# Mutating a minibinder against an RNase H domain

The target is an RNase H type-1 domain-containing protein from Betaproteobacteria.

Target sequence: MEAGEGWQAWFDGAAAPNPGRIGLGGLLLSPGGARQELSLRPGQLGCNNEAELLALAEVLDLAWAAGARRLTVRGDSDFAVRHLQGQAHTAVPHLAELLQTVLAKAARFEAVQFLWVPRHRNGEADRLSRQALGLTTEPVQRPISKRRR

Starting minibinder: NLEEEEIEKLFKTMAKEMAKILKAELPEAGEEAELAERLLKILRKLRGIKDFLEIVREVRKALIKEFGIEDEEIIMDLLQAMVYQYRKWRAAR

Modelled complex:
Amino acid sequence: MEAGEGWQAWFDGAAAPNPGRIGLGGLLLSPGGARQELSLRPGQLGCNNEAELLALAEVLDLAWAAGARRLTVRGDSDFAVRHLQGQAHTAVPHLAELLQTVLAKAARFEAVQFLWVPRHRNGEADRLSRQALGLTTEPVQRPISKRRR
Amino acid sequence: NLEEEEIEKLFKTMAKEMAKILKAELPEAGEEAELAERLLKILRKLRGIKDFLEIVREVRKALIKEFGIEDEEIIMDLLQAMVYQYRKWRAAR
């Protein structure tokens, strides 16, 4: 979906099972309309919250390398968005370290806005994270796939 | 015997780290040293299981049943700590 604004990114992390193998998905959209997709399987075991933070870290790196300096980042992870907005703490040391890494990456930008979105508005990132794990089921976007074009 | 000692060290580390998190997130659960000992007893019962993800599933059940933990986020934090220690242990071998 094109917003007609600056740089935009979406992220999603998946663990299947949870805990289990993790997959990372991301989408970067430039102001000019160029798209870059991310679909990674790090090869490590983890939980969904770790996968979400890793996906976010990857998308921030992708955006920075692409030239983004002001960025809106969207995801359907309540955990990630609340912690990045300073509304929560984690007692899990390596998640806290990863969170600090994500914050450091974000601090390189002139501005980064983290917004929560419901899962159905994060469908491309969800597809990419599931694709990384070899899951062939489409994201929940049925009405579009059933329409004649 | 050597493998048994390495597994015991891993379980002790897991129990210790999980107890720290549990004490921080659910202070009424008990004292940290006592929580670690209870968690270690659970892990010791699972020593014969070869598939680590099966051990994780059994620990999840025990956290619900024996500790009475109902908060899914607390359960996941504990399991994440467990998985992380396993990853470190595997990388060092």

Every structure and every effect on binding described here is computed, not measured.

## p.Tyr84Leu

Tyr84, on the binder's fourth helix, rests against the target's His94. After p.Tyr84Leu, does predicted binding go down?

Yes, it falls sharply, and the mutant cannot be placed on the target with confidence. Leucine may be a poor substitute for a flat ring beside histidine, though there is no reliable structure to check. The starting design remains the current lead.

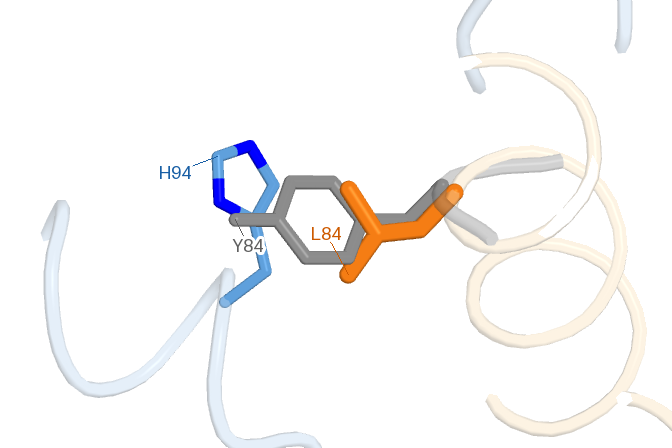
p.Tyr84Leu near the target's His94, with the old side chain gray, the new one orange and target residues blue. Only one of the repeated predictions is pictured each time, with dashes for its possible hydrogen bonds; some don't hold up in repeat predictions, and the text doesn't count them.

## p.Ala81Val

The binder's Ala81, on the same helix, only grazes the target's His94. Does p.Ala81Val weaken or strengthen modelled binding?

It strengthens it. Val81 settles against the target's Val92, while the binder's Ile21 loses contact with target Pro93. The larger nonpolar side chain probably fills space that alanine leaves empty. This mutant becomes the current lead.

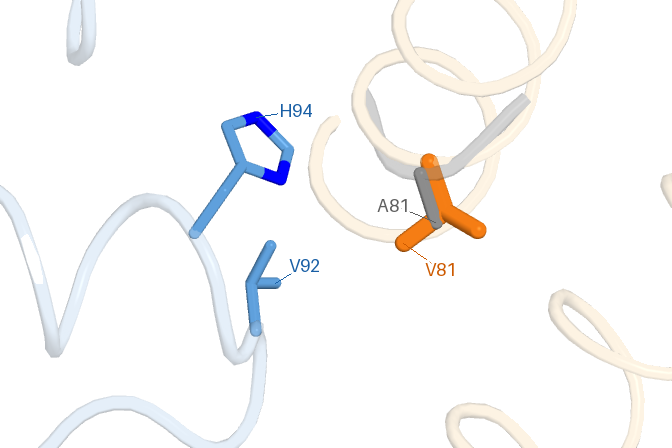
p.Ala81Val with the target's Val92 and His94.

## p.Glu25His, p.Met76Tyr and p.Tyr84Trp

Glu25, on the binder's first helix, touches the target's Ala91. On the fourth helix, Met76 meets target Asn18 and Tyr84 meets target His94. What is expected if we introduce p.Glu25His, p.Met76Tyr and p.Tyr84Trp together?

Predicted binding decreases. His25 hardly reaches Ala91, Tyr76 touches Pro19 as well as Asn18, and Trp84 stays against His94. The binder's Arg87 also stops packing against target Leu45. Bulkier rings might disturb the fit, but no single mutation can be blamed, and none is kept.

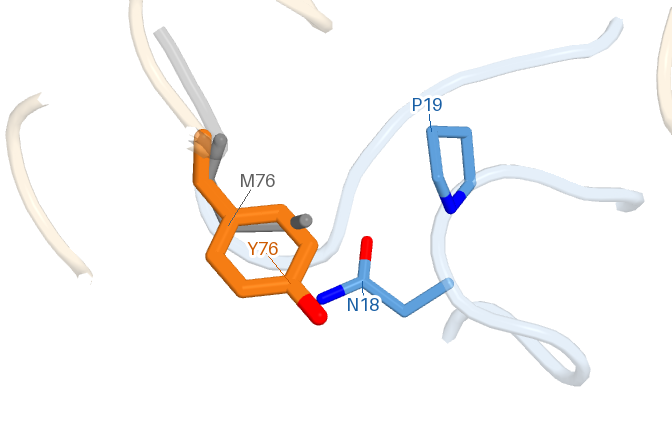
p.Met76Tyr with the target's Asn18 and Pro19.

## p.Gln80Glu

The binder's Gln80, on the fourth helix, sits against the target's Cys47, His94 and Leu95. It hydrogen-bonds to Glu50, His94 and the backbone of Cys47. Does predicted binding drop after p.Gln80Glu?

No, it rises. Glu80 keeps the packing and the hydrogen bond to His94, but gives up the other hydrogen bonds and brings a negative charge close to Glu50. The contacts alone don't explain the gain. Perhaps a carboxylate is a better partner for His94, especially if that histidine carries some positive charge. The mutation joins Val81 in the current lead.

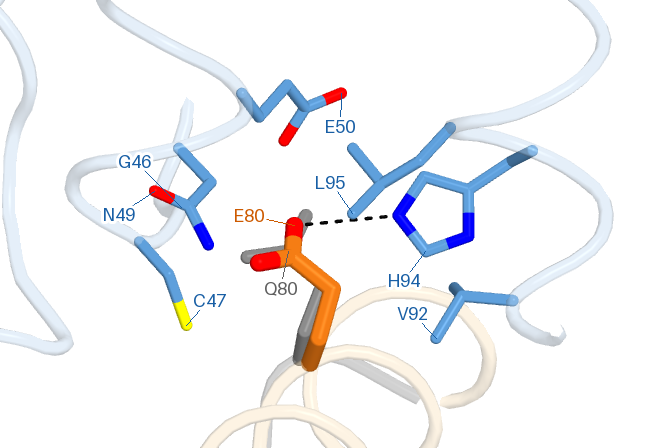
p.Gln80Glu among target residues including Cys47, Glu50, His94 and Leu95.

## p.Glu25Arg

The binder's Glu25 lies against the target's Ala91. Does reversing its charge with p.Glu25Arg weaken or strengthen computed binding?

It weakens it greatly, so Glu25 stays. Arg25 only brushes Ala91, much as histidine did. Such a small contact hardly accounts for so large a drop; the negative charge may matter to the binder's own fold or to longer-range attraction.

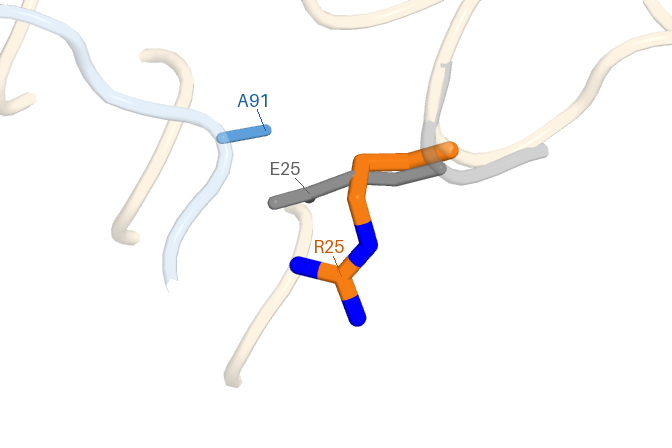
p.Glu25Arg beside the target's Ala91.

## p.Ile21Val, p.Glu80Asp and p.Arg90Lys

Ile21, on the binder's first helix, touches the target's Ala91. Glu80 sits among target Cys47, His94 and Leu95, while Arg90, near the end of the fourth helix, has no lasting contact with the target. What happens with p.Ile21Val, p.Glu80Asp and p.Arg90Lys combined?

Predicted binding increases. Val21 reaches both Ala91 and Val92. Asp80 keeps glutamate's contacts, including the hydrogen bond to His94, and is still close to Glu50. Lys90 makes no steady contact either. Shorter side chains may let the surfaces nest more closely, but the credit cannot be divided. All three mutations enter the current lead.

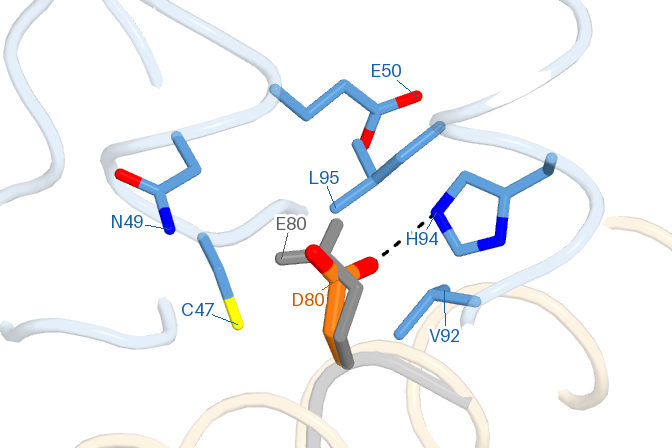
p.Glu80Asp among target residues including Cys47, Glu50, His94 and Leu95.

## p.Leu53Ile

Leu53, on the binder's third helix, lies across the target's Gly20 and Leu45. Is binding expected to go down after p.Leu53Ile?

Yes, the prediction is weaker. Ile53 holds on to Leu45 but loses Gly20. Isoleucine branches closer to the backbone, which probably keeps it from spanning both target loops. Leu53 stays.

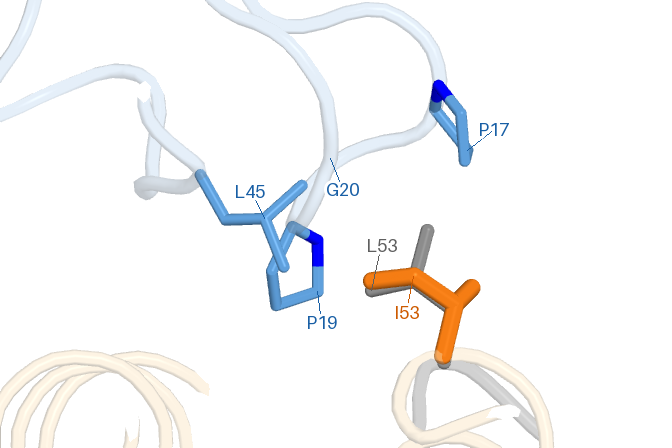
p.Leu53Ile with the target's Pro17, Pro19, Gly20 and Leu45.

## p.Arg87Tyr

Arg87, on the binder's fourth helix, leans on the target's Gln44 and Leu45, hydrogen-bonds to the Leu45 backbone and forms a salt bridge with Glu50. Does p.Arg87Tyr weaken or strengthen predicted binding?

It weakens it severely, leaving no trustworthy model of the complex. Tyrosine has no positive charge to pair with Glu50, so the mutation likely removes an anchor. The current lead keeps Arg87.

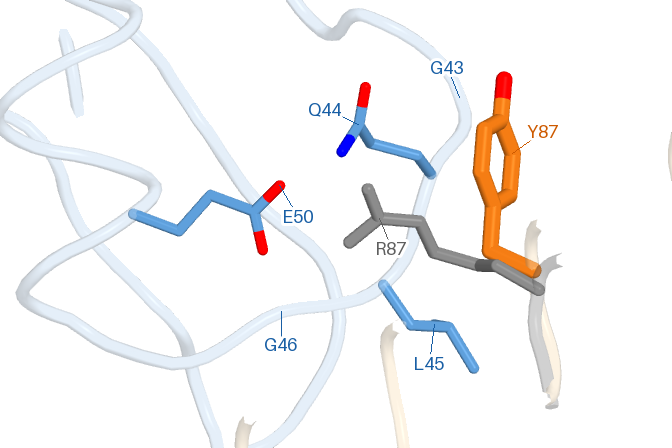
p.Arg87Tyr with target residues including Gln44, Leu45 and Glu50.

## p.Tyr84Leu on the current lead

The binder's Tyr84 still rests on the target's His94, but its neighbors at positions 80 and 81 have changed. What happens if we introduce p.Tyr84Leu now?

Modelled binding decreases steeply, and the mutant is dropped. This time Leu84 can be seen packing against His94. Simply touching the histidine is apparently not enough, and tyrosine's ring or hydroxyl may supply what is missing.

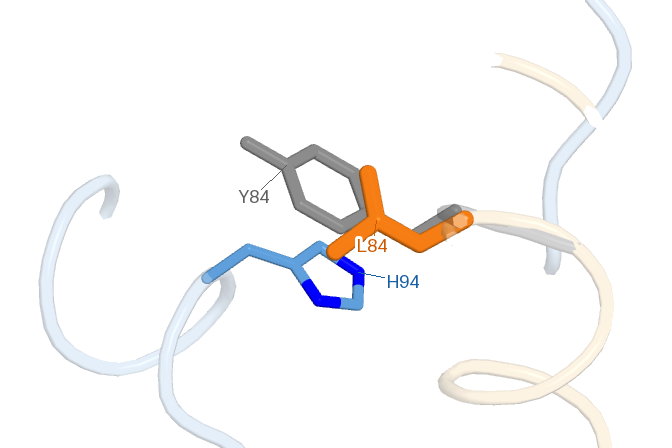
p.Tyr84Leu beside the target's His94.

## p.Tyr84Lys

Lysine would put a flexible, positive side chain where the binder's Tyr84 meets the target's His94. Does predicted binding go down after p.Tyr84Lys?

Yes, by a wide margin, and the binder's placement becomes uncertain. Like leucine, lysine lacks an aromatic face, which fits the idea that His94 favors a ring here. Tyr84 stays.

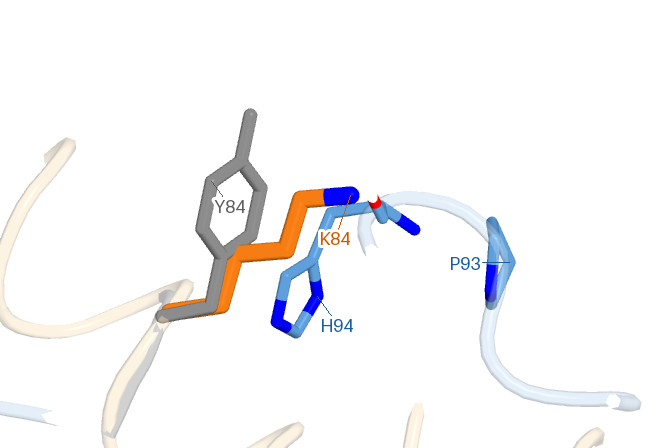
p.Tyr84Lys, laid onto the earlier design's pose, with the target's Pro93 and His94.

## p.Asp80His

The binder's Asp80 hydrogen-bonds to the target's His94, touches Cys47 and Leu95, and sits near the like-charged Glu50. Does p.Asp80His weaken or strengthen computed binding?

It weakens it markedly. His80 looks well connected: it keeps the packing, adds Glu50, and hydrogen-bonds to both Glu50 and His94. However, the binder's Met76 loses its contact with Cys47. The ring may crowd the site, or the missing negative charge may matter more than the added hydrogen bond. Asp80 is retained.

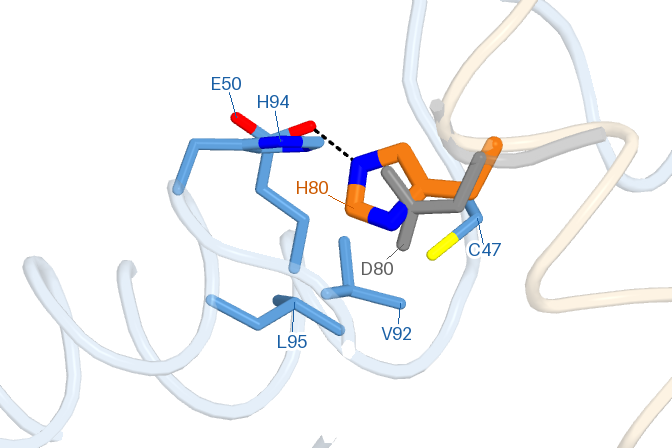
p.Asp80His with the target's Cys47, Glu50, Val92, His94 and Leu95.

## p.Asp80Gly

Glycine would remove the binder's Asp80 side chain, both from its place near the target's Glu50 and from its contacts with Cys47, His94 and Leu95. What happens with p.Asp80Gly?

Predicted binding decreases, though less than with histidine. Gly80 scarcely meets Cys47 and His94. Elsewhere, the binder's Val21, Met76 and Val81 lose target Ala91, Cys47 and Val92, respectively. An unfilled site and a more flexible helix could both contribute. The current lead is unchanged.

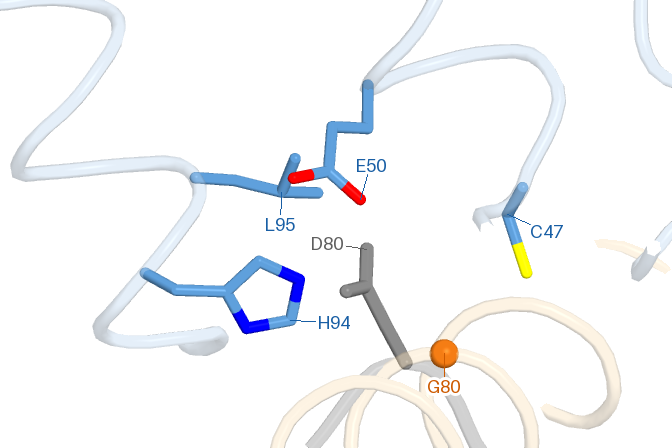
p.Asp80Gly with the target's Cys47, Glu50, His94 and Leu95.

## p.Phe52Tyr

Phe52, on the binder's third helix, makes only glancing contact with the target's Leu45. Does adding a hydroxyl with p.Phe52Tyr bring predicted binding down?

Yes, a long way. Tyr52 now presses against Leu45, but the neighboring Leu53 leaves Gly20 and Leu45 for the target's Pro17. The new contact seems to come at the cost of displacing a more useful one. Phe52 stays.

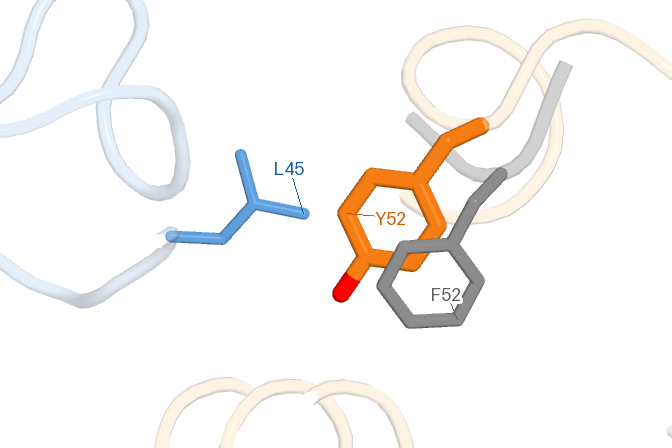
p.Phe52Tyr beside the target's Leu45, with the old binder laid onto the new pose.

## p.Val81Glu

The binder's Val81 sits against the target's Val92. Does p.Val81Glu weaken or strengthen modelled binding?

It weakens it greatly. Glu81 merely skims Val92, Pro93 and His94, and the binder's Val21 loses target Ala91. A carboxylate is probably costly to bury against this largely nonpolar patch, even though one is welcome next door at position 80. Val81 is kept.

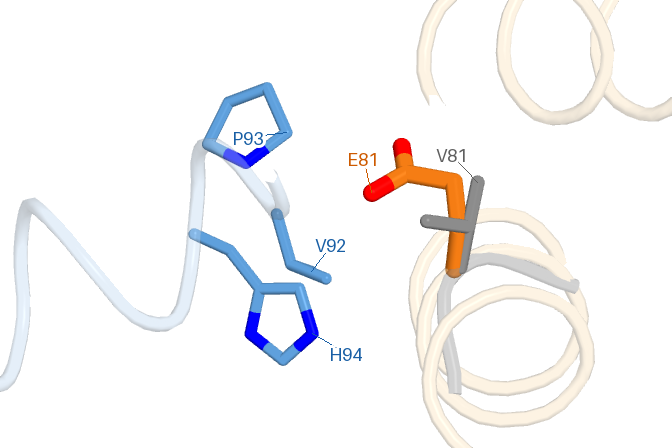
p.Val81Glu with the target's Val92, Pro93 and His94.

## p.Asp77Ile

Asp77, on the binder's fourth helix, also touches the target's Val92. What happens if we introduce the nonpolar p.Asp77Ile?

Predicted binding decreases sharply, so Asp77 stays. Ile77 still meets Val92, but the binder's Val21 loses target Ala91 and its Met76 loses target Cys47. The branched side chain may nudge the helices out of position, or aspartate's charge may play a role the contacts don't reveal.

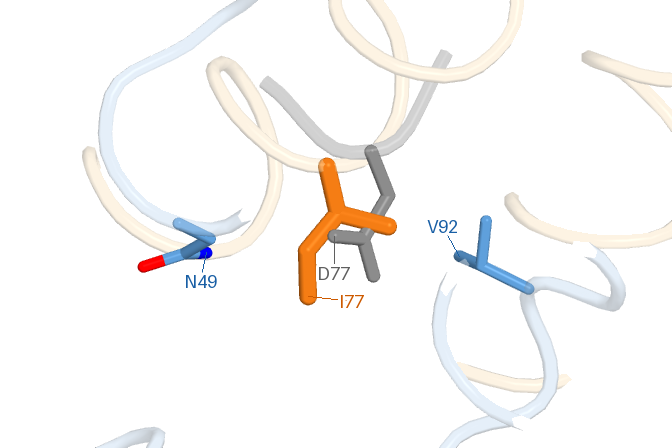
p.Asp77Ile with the target's Asn49 and Val92.

## The resulting design

The best design overall carries p.Ile21Val, p.Gln80Asp, p.Ala81Val and p.Arg90Lys. It is predicted to bind far better than the starting design, with a confidently modelled interface.

Final sequence: NLEEEEIEKLFKTMAKEMAKVLKAELPEAGEEAELAERLLKILRKLRGIKDFLEIVREVRKALIKEFGIEDEEIIMDLLDVMVYQYRKWKAAR

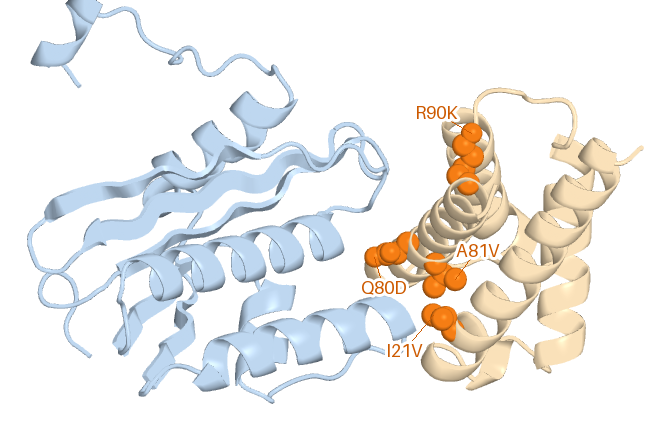
The final complex, with the target pale blue, the binder pale orange and the side chains that differ from the start as orange spheres.

## What this target wants

The binder's fourth helix carries most of the interface. The predictions favor a small acidic side chain at position 80, hydrogen-bonded to the target's His94, with tyrosine at 84 against the same histidine. They favor arginine at 87 for the target's Glu50 and Leu45 backbone, and valine at 81 against target Val92.

On the third helix, they favor Leu53 spanning the target's Gly20 and Leu45, with Phe52 beside it. The binder's Val21, Glu25 and Asp77 meet the target's Ala91–Val92 loop, although Val21 is never tested alone. Binder residues Val56, Met76, Leu79, Val83 and Tyr86 complete the packing around the target's Pro19 and Leu45; their individual contributions are unknown.

The predictions disfavor leucine or lysine at binder position 84, histidine or glycine at 80, glutamate at 81, arginine at 25, tyrosine at 52 or 87, and isoleucine at 53 or 77. Here, an added contact seems to be worth little when it disturbs the packing around it.